# Designing a nanobody against the HPr phosphocarrier protein

The target is phosphocarrier protein HPr, and the site is chemically mixed. Small and greasy helix residues offer a shallow surface to cover, while arginine, glutamine, asparagine and a serine-bearing loop around them expect polar or charged partners. A nanobody must serve both at once. Everything below is computed: the structures are predicted, and a model's score of each interface, not a laboratory measurement, settles how each design is judged.

Target sequence: MATIKKELVVKNKQGLHARPAALFVQIANKFDSRITVKRDDEEVNGKSIMGILMLGAEKGSSIIIEADGEDANLAMSELERIIMSEEEL

Starting nanobody: QVQLVESGGGVVQPGRSLRLSCAASGSGYVLLEMGWYRQAPGKQRELVASIYIVTGGTNYADSVKGRFTISRDNSKNTMYLQMNSLKPEDTAVYYCYALTFKNVGDIVLEVYDYWGQGTQVTVSS

Backbone model:
Amino acid sequence: MATIKKELVVKNKQGLHARPAALFVQIANKFDSRITVKRDDEEVNGKSIMGILMLGAEKGSSIIIEADGEDANLAMSELERIIMSEEEL
Amino acid sequence: QVQLVESGGGVVQPGRSLRLSCAASGSGYVLLEMGWYRQAPGKQRELVASIYIVTGGTNYADSVKGRFTISRDNSKNTMYLQMNSLKPEDTAVYYCYALTFKNVGDIVLEVYDYWGQGTQVTVSS
Repeated sequence: MATIKKELVVKNKQGLHARPAALFVQIANKFDSRITVKRDDEEVNGKSIMGILMLGAEKGSSIIIEADGEDANLAMSELERIIMSEEEL
Repeated sequence: QVQLVESGGGVVQPGRSLRLSCAASGSGYVLLEMGWYRQAPGKQRELVASIYIVTGGTNYADSVKGRFTISRDNSKNTMYLQMNSLKPEDTAVYYCYALTFKNVGDIVLEVYDYWGQGTQVTVSS
């Protein structure tokens, strides 16, 4: 059981919109860990498509991802890849 | 299934304006993004403008910033591209694009791309 908390500056061109948002939620739901994403004072369930879309973090913004569970390290690694990817996903 | 139908293309002189429309129809999907791509002969299809459905945020290719405006009319489920100060370089087939997904609750099952048939825009003296 691990709690991983990581602050990232979004590098993905579309941020947490459109395809990156859908992929983020798909991937988050593959893991047992609880996933939370925060931007400024807004906090959403990282496994919620409407939550992630409403958060709408832009490229260049700072977000905090928290993963809590047995697979938290792997979950964080996969989710970070989406946030930091500069290529079309 | 989503169906996209473009209209508004034509032949115009440089410096003139055109307004493209894209009507979206269908059911059983959640719309993430709509936009316009264009393809000139011998070139790759390129993004012109797009809009994120939930936030309303817009994106523009550098070559069209300040000249083109994307907008959406939710009441008619229609997206528009206002193209001002047209140049010969804008000559292309313009395609409406939509990105959608299907879900069960919060789980995203599938993500789909949809394309219109295209409408020709020709800017020529």

Numbering runs sequentially along each chain shown, not by an antibody scheme. In the starting model, the binder's Leu32 and Glu33 (CDR1) and Tyr52, Val54 and Thr55 (CDR2) cover one side of the site. CDR3 supplies the rest, from Tyr97 to Asp113. Each design below is compared with the current lead, which at first is the starting nanobody.

## L99F

Leu99, in CDR3, packed against the target's Ala18 and Arg19. The edit put a larger, aromatic side chain there.

This design is predicted to be damaging, and the starting nanobody stayed the current lead. Phe99 kept both contacts and added Ala22, while the binder's Ile107 and Val111 gained contact with Asn29 and Leu23. The contacts grew, so they do not explain the loss.

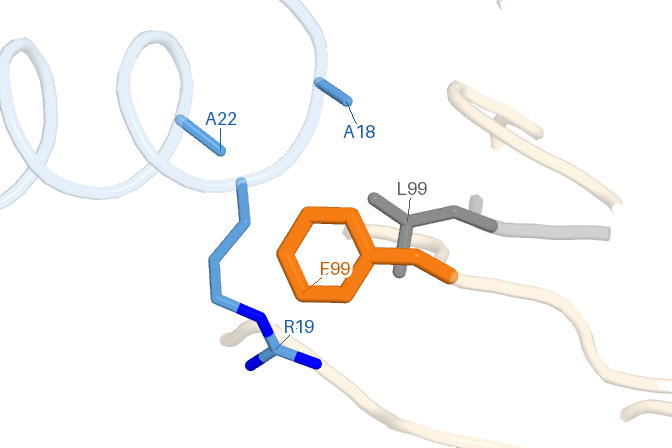
Close-up of L99F with target residues Ala18, Arg19 and Ala22 in blue, the old side chain in gray and the new one in orange. Throughout, dashed lines are the polar contacts of just the one model drawn; the text counts only contacts that most of the models share.

## T55S

Thr55, in CDR2, rested on the target's His17. Serine keeps the hydroxyl but drops a methyl group.

The edit is predicted to be tolerated, with binding essentially unchanged, and the lead was kept. Ser55 had only marginal contact with His17, which suggests that the lost methyl contributed little.

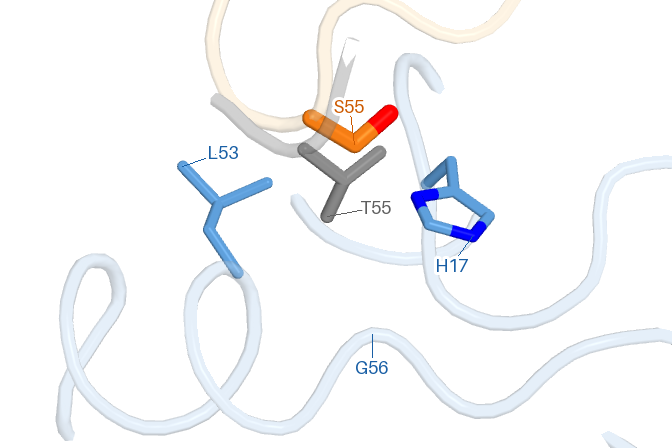
Close-up of T55S with target residues His17, Leu53 and Gly56.

## L99E

The lead still had Leu99 against Ala18 and Arg19. This edit replaced its greasy side chain with a negatively charged one, close to a positively charged arginine.

It is predicted to destabilize the complex severely, so the lead did not change. The model could not place the binder reliably, leaving no contacts to interpret. A likely reason is that a charged group is poorly suited to covering Ala18, whatever Arg19 might offer it.

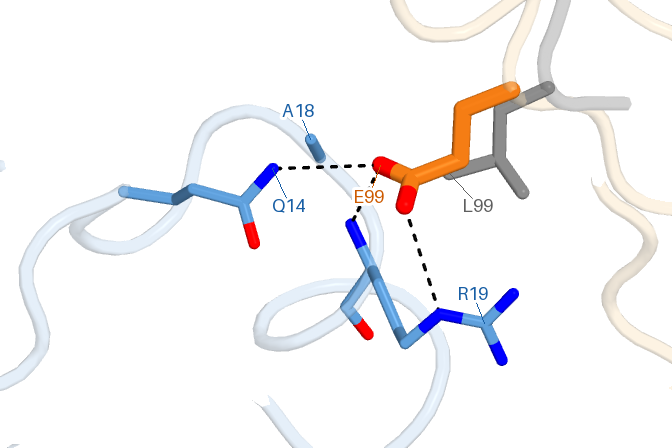
Close-up of L99E with target residues Gln14, Ala18 and Arg19.

## V111M

Val111, late in CDR3, made only marginal contact with the target's Arg19 and Ala22. Methionine is longer and flexible, and still nonpolar.

The modelled interface improved, and this design became the current lead. Met111 packed on Arg19, Ala22 and Leu23, and the binder's Val108 gained contact with Ala22. The longer nonpolar chain probably helped by covering surface that valine could not reach.

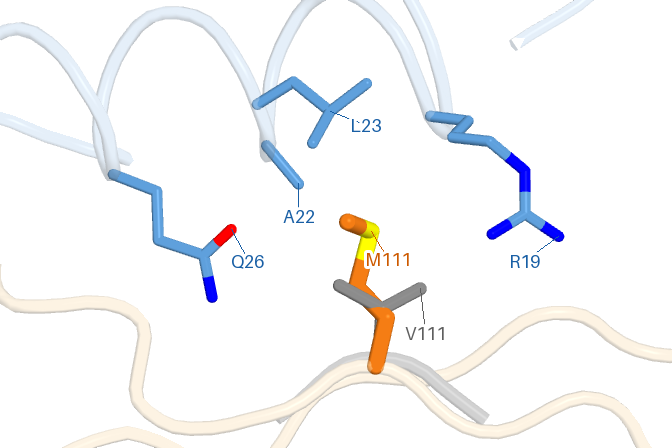
Close-up of V111M with target residues Arg19, Ala22, Leu23 and Gln26.

## L99F/F101I

Two CDR3 edits came together on the Met111 background. Leu99 packed on the target's Ala18 and Arg19, and Phe101 packed on Ile49. One position gained an aromatic ring as the other gave one up.

The pair is predicted to boost binding, and it was carried forward as the current lead. Phe99 reached Ala18, Arg19 and Ala22, and Ile101 kept Ile49. Met111 exchanged its Arg19 contact for Gln26, and Tyr97 lost its hydrogen bond to Arg19. L99F had looked damaging by itself, but that was before V111M, so neither the F101I edit nor the new background can be singled out for the reversal.

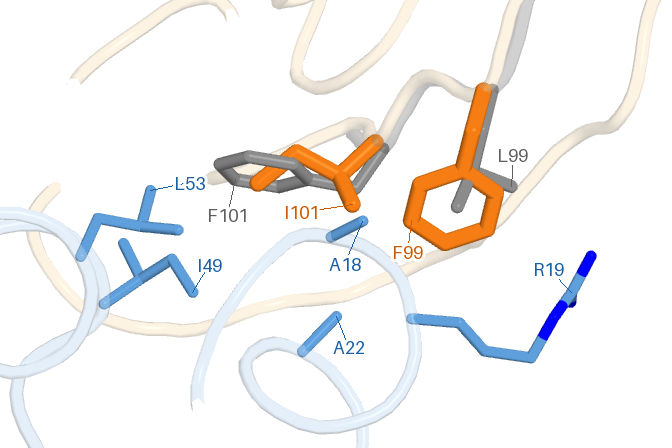
Close-up of L99F/F101I with target residues Ala18, Arg19, Ala22, Ile49 and Leu53.

## L109I

Leu109, in CDR3, had only a slight contact with the target's Gln26 in the lead. Isoleucine has the same size and greasiness but branches nearer the backbone.

The edit is predicted to be neutral, and the lead stood. Ile109 touched Gln26 just as lightly, which fits so small a change at the edge of the contact.

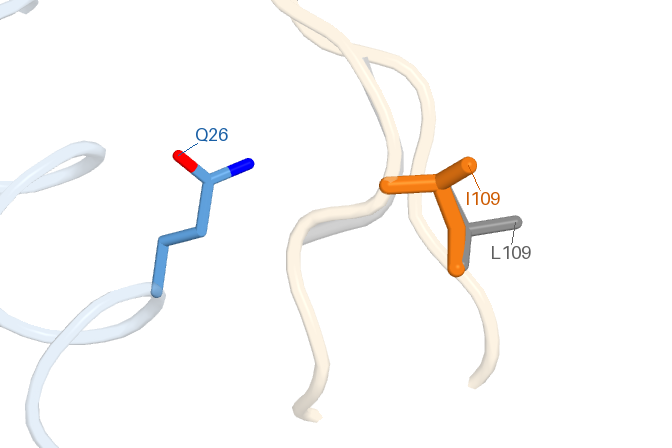
Close-up of L109I with target residue Gln26.

## V108E

Val108, in CDR3, packed on the target's Ala22, Val25, Gln26 and Ile49, and its backbone hydrogen-bonded to Gln26. The edit placed a negative charge there.

Binding is predicted to diminish, and the lead was retained. Glu108 held no lasting contact with the target. The neighboring Asp106 lost its contacts with Ser48 and Ile49, although Leu109 moved onto Val25 and Ile49. The probable cause is a charged side chain replacing a nonpolar one beside greasy target residues.

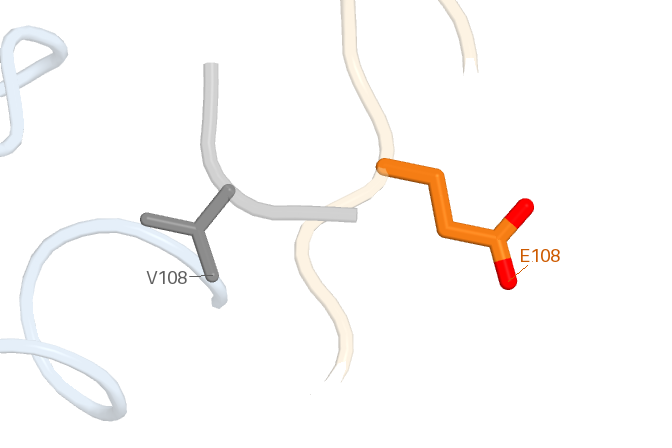
Close-up of V108E, with the old binder laid onto the new pose and no target residue near enough to draw.

## D113W

Asp113, near the end of CDR3, formed a salt bridge with the target's Arg19. Tryptophan brings a large aromatic surface but no charge.

This design is predicted to be highly damaging, leaving the lead in place. Trp113 did pack on Arg19, but the salt bridge was gone, and so was the hydrogen bond between the binder's Glu33 and Gln14. Packing apparently did not make up for the lost charge pairing.

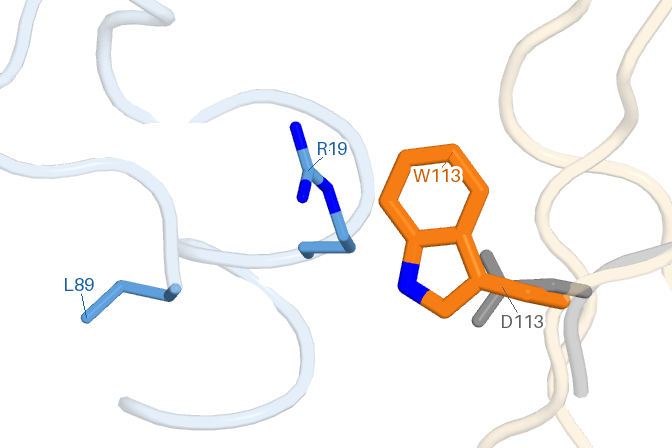
Close-up of D113W with target residues Arg19 and Leu89.

## D106R

Asp106, in CDR3, packed on and hydrogen-bonded to the target's Ser48, and its backbone paired with that of Ile49. Arginine is longer and reverses the charge.

The modelled interface deteriorated, and the lead was unchanged. Arg106 kept no stable contact. Val108 lost Ala22, Val25 and its backbone hydrogen bond to Gln26, while Leu109 gained Val25 and Ile49, and Tyr97 regained a hydrogen bond to Arg19. Losing aspartate's polar contacts with the loop is the likeliest reason.

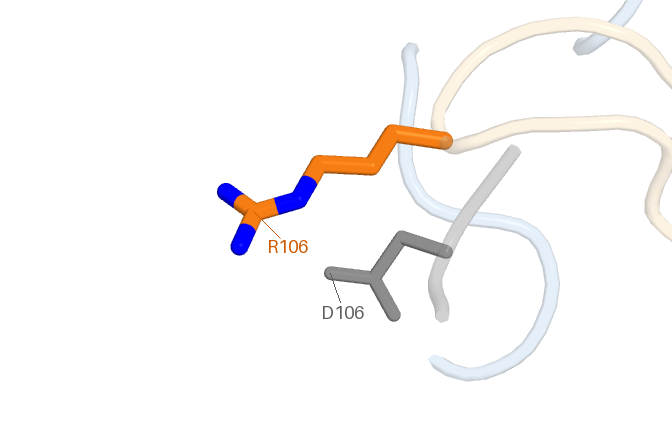
Close-up of D106R, with the old binder laid onto the new pose and no target residue near enough to draw.

## Y97I

Tyr97, at the start of the CDR3 contact region, only grazed the target's Arg19 in the lead. Isoleucine removes both the ring and the hydroxyl.

The edit is predicted to destabilize the complex, so the lead remained. Ile97 had no steady contact, and Glu33 lost its hydrogen bond to Gln14. With so little contact at Tyr97 to begin with, that indirect loss is the clearest clue, and only a partial one.

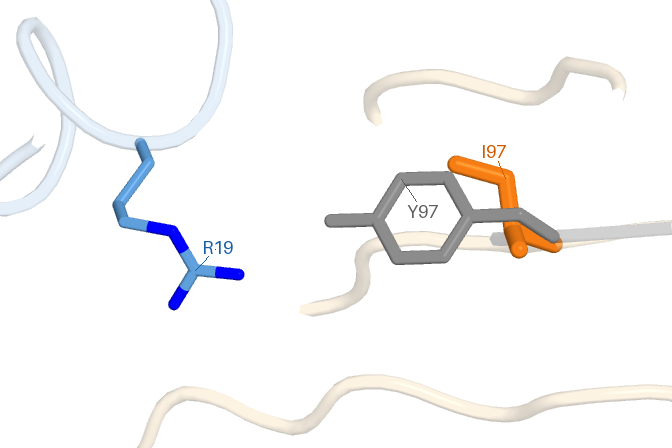
Close-up of Y97I with target residue Arg19.

## E33Y

Glu33, in CDR1, hydrogen-bonded to the target's Gln14 and packed on Ala18. Tyrosine is bulkier, aromatic and uncharged, though it still has a hydroxyl.

This one is predicted to be damaging, and the lead held. Tyr33 still packed on Ala18, but the hydrogen bond to Gln14 disappeared and Tyr52 lost Ala18. The missing polar contact is a plausible reason.

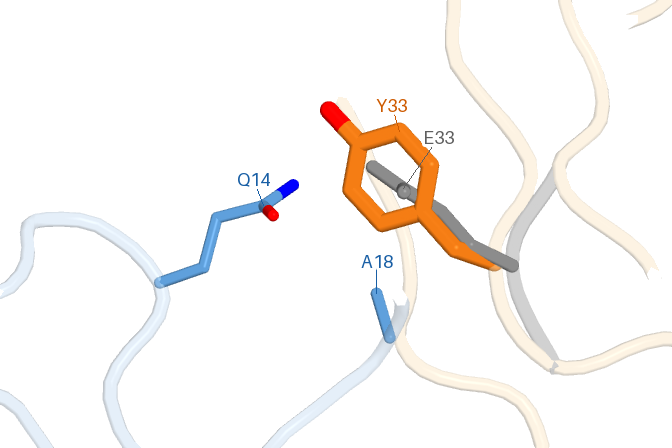
Close-up of E33Y with target residues Gln14 and Ala18.

## F99Q

By now Phe99 packed on the target's Ala18, Arg19 and Ala22. Glutamine is polar and can hydrogen-bond, but it has no ring.

Predicted binding fell sharply, and the lead was not replaced. Gln99 kept Ala18 and Arg19 and made a side-chain hydrogen bond to the backbone of Arg19, but it lost Ala22. Elsewhere, Met111 swapped Gln26 for Arg19, Ile107 gained Asn29 and Thr55 lost His17. The new hydrogen bond seemingly could not offset the lost nonpolar surface.

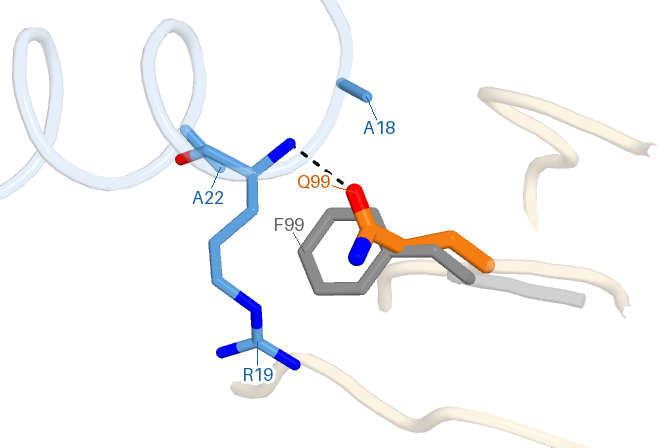
Close-up of F99Q with target residues Ala18, Arg19 and Ala22.

## D106V

Asp106 still had its hydrogen bond to the target's Ser48 and its backbone pairing with Ile49. Valine is nonpolar and uncharged.

The edit is predicted to diminish binding, and the lead carried on. Val106 made no steady contact, Val108 lost Ala22, Val25 and its backbone hydrogen bond to Gln26, and Leu109 gained Val25 and Ile49. As with arginine here, the loss of aspartate's polar contacts offers a reasonable explanation.

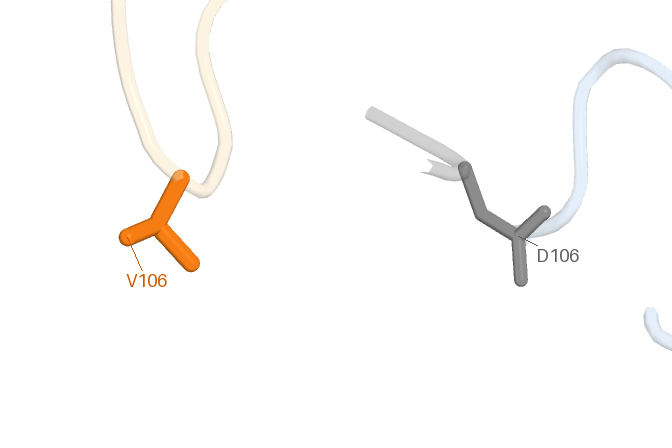
Close-up of D106V, with the old binder laid onto the new pose and no target residue near enough to draw.

## V108I

Val108 packed on the target's Ala22, Val25, Gln26 and Ile49, with a backbone hydrogen bond to Gln26. Isoleucine adds one carbon and stays nonpolar.

The edit is predicted to be advantageous, and the design became the current lead. Ile108 kept Gln26, including the hydrogen bond, and Ile49, but no longer packed on Ala22 or Val25. Asp106 exchanged its hydrogen bond to Ser48 for a side-chain bond to the backbone of Ile49, its own backbone bonded to Asn29, and it packed on Lys47. These rearranged polar contacts may account for the gain, though the contacts do not settle it.

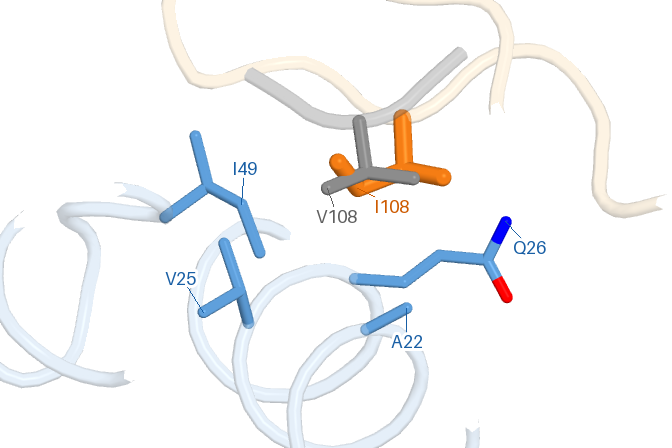
Close-up of V108I with target residues Ala22, Val25, Gln26 and Ile49.

## L32R/F99K

Leu32, in CDR1, packed on the target's Ala18 and Leu53, and Phe99 packed on Ala18, Arg19 and Ala22. Both edits introduced positive charge.

Together they are predicted to be severely damaging, and the lead survived. No reliable placement emerged, so there are no new contacts to read. Two positive charges replacing greasy side chains, one of them beside Arg19, is a likely cause, but the edits cannot be separated.

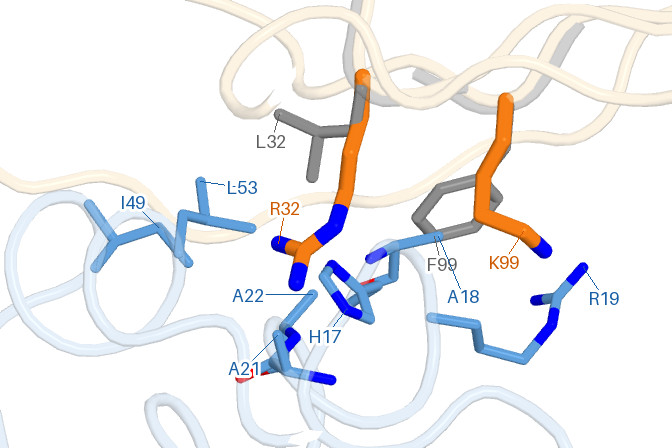
Close-up of L32R/F99K, with the variant laid onto the earlier design's pose and target residues His17, Ala18, Arg19, Ala21, Ala22, Ile49 and Leu53.

## F99V/M111P

Phe99 packed on the target's Ala18, Arg19 and Ala22, and Met111 on Ala22, Leu23 and Gln26. Valine is smaller but nonpolar, while proline is short and rigid.

The pair is predicted to destabilize the complex greatly, and the lead was kept. Again the model gave no dependable pose. Both edits shorten side chains that covered the helix, which may be the reason, though their shares are unknown.

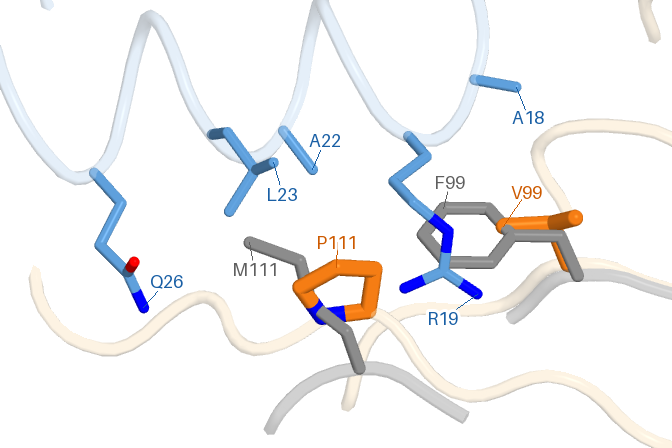
Close-up of F99V/M111P with target residues Ala18, Arg19, Ala22, Leu23 and Gln26.

## The overall best design

The best design is the one that arose with V108I. It carries L99F, F101I, V108I and V111M, and its predicted binding is far better than the starting nanobody's.

Final nanobody: QVQLVESGGGVVQPGRSLRLSCAASGSGYVLLEMGWYRQAPGKQRELVASIYIVTGGTNYADSVKGRFTISRDNSKNTMYLQMNSLKPEDTAVYYCYAFTIKNVGDIILEMYDYWGQGTQVTVSS

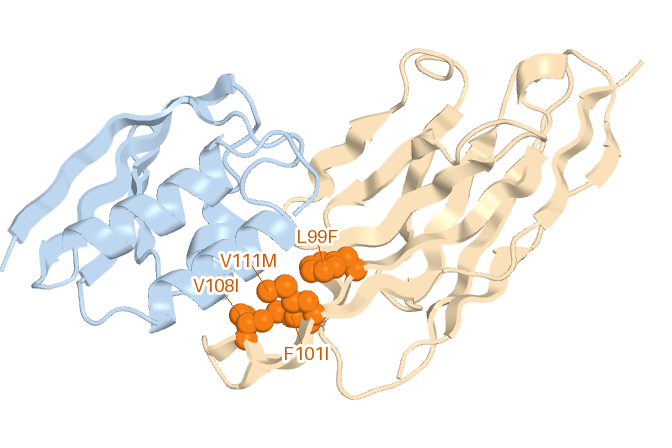
The whole final complex, with the target in pale blue, the binder in pale orange and the side chains that differ from the start as orange spheres.

## What this target wants from a binder

The predictions favor a nonpolar CDR3 surface over the helix, framed by acidic side chains. Position 99 faces Ala18, Arg19 and Ala22 and favors a large greasy residue. Phenylalanine served well alongside Ile101 and Met111, yet not in the original background, so it should be judged with its neighbors. Glutamate and glutamine there were strongly unfavorable, and lysine and valine appeared only in failing pairs. Position 111 favors a long, flexible nonpolar chain such as methionine; proline was tried only in combination. Position 108 favors isoleucine over valine, and glutamate should be avoided.

The acidic positions look just as important. Asp113 pairs with Arg19, and tryptophan was a poor substitute. Asp106 serves the loop around Ser48 and Ile49, where neither arginine nor valine would do. Glu33 is best kept for Gln14, and Tyr97 is best left alone, although its role is less clear.

Positions 55 and 109 tolerated conservative changes, so they offer some freedom but no demonstrated gain. Leu32 covers Ala18 and Leu53, and a positive charge there is a risk, though it was tested only alongside another edit. Tyr52 and Val54 also touch the target but were never varied, so their importance remains open.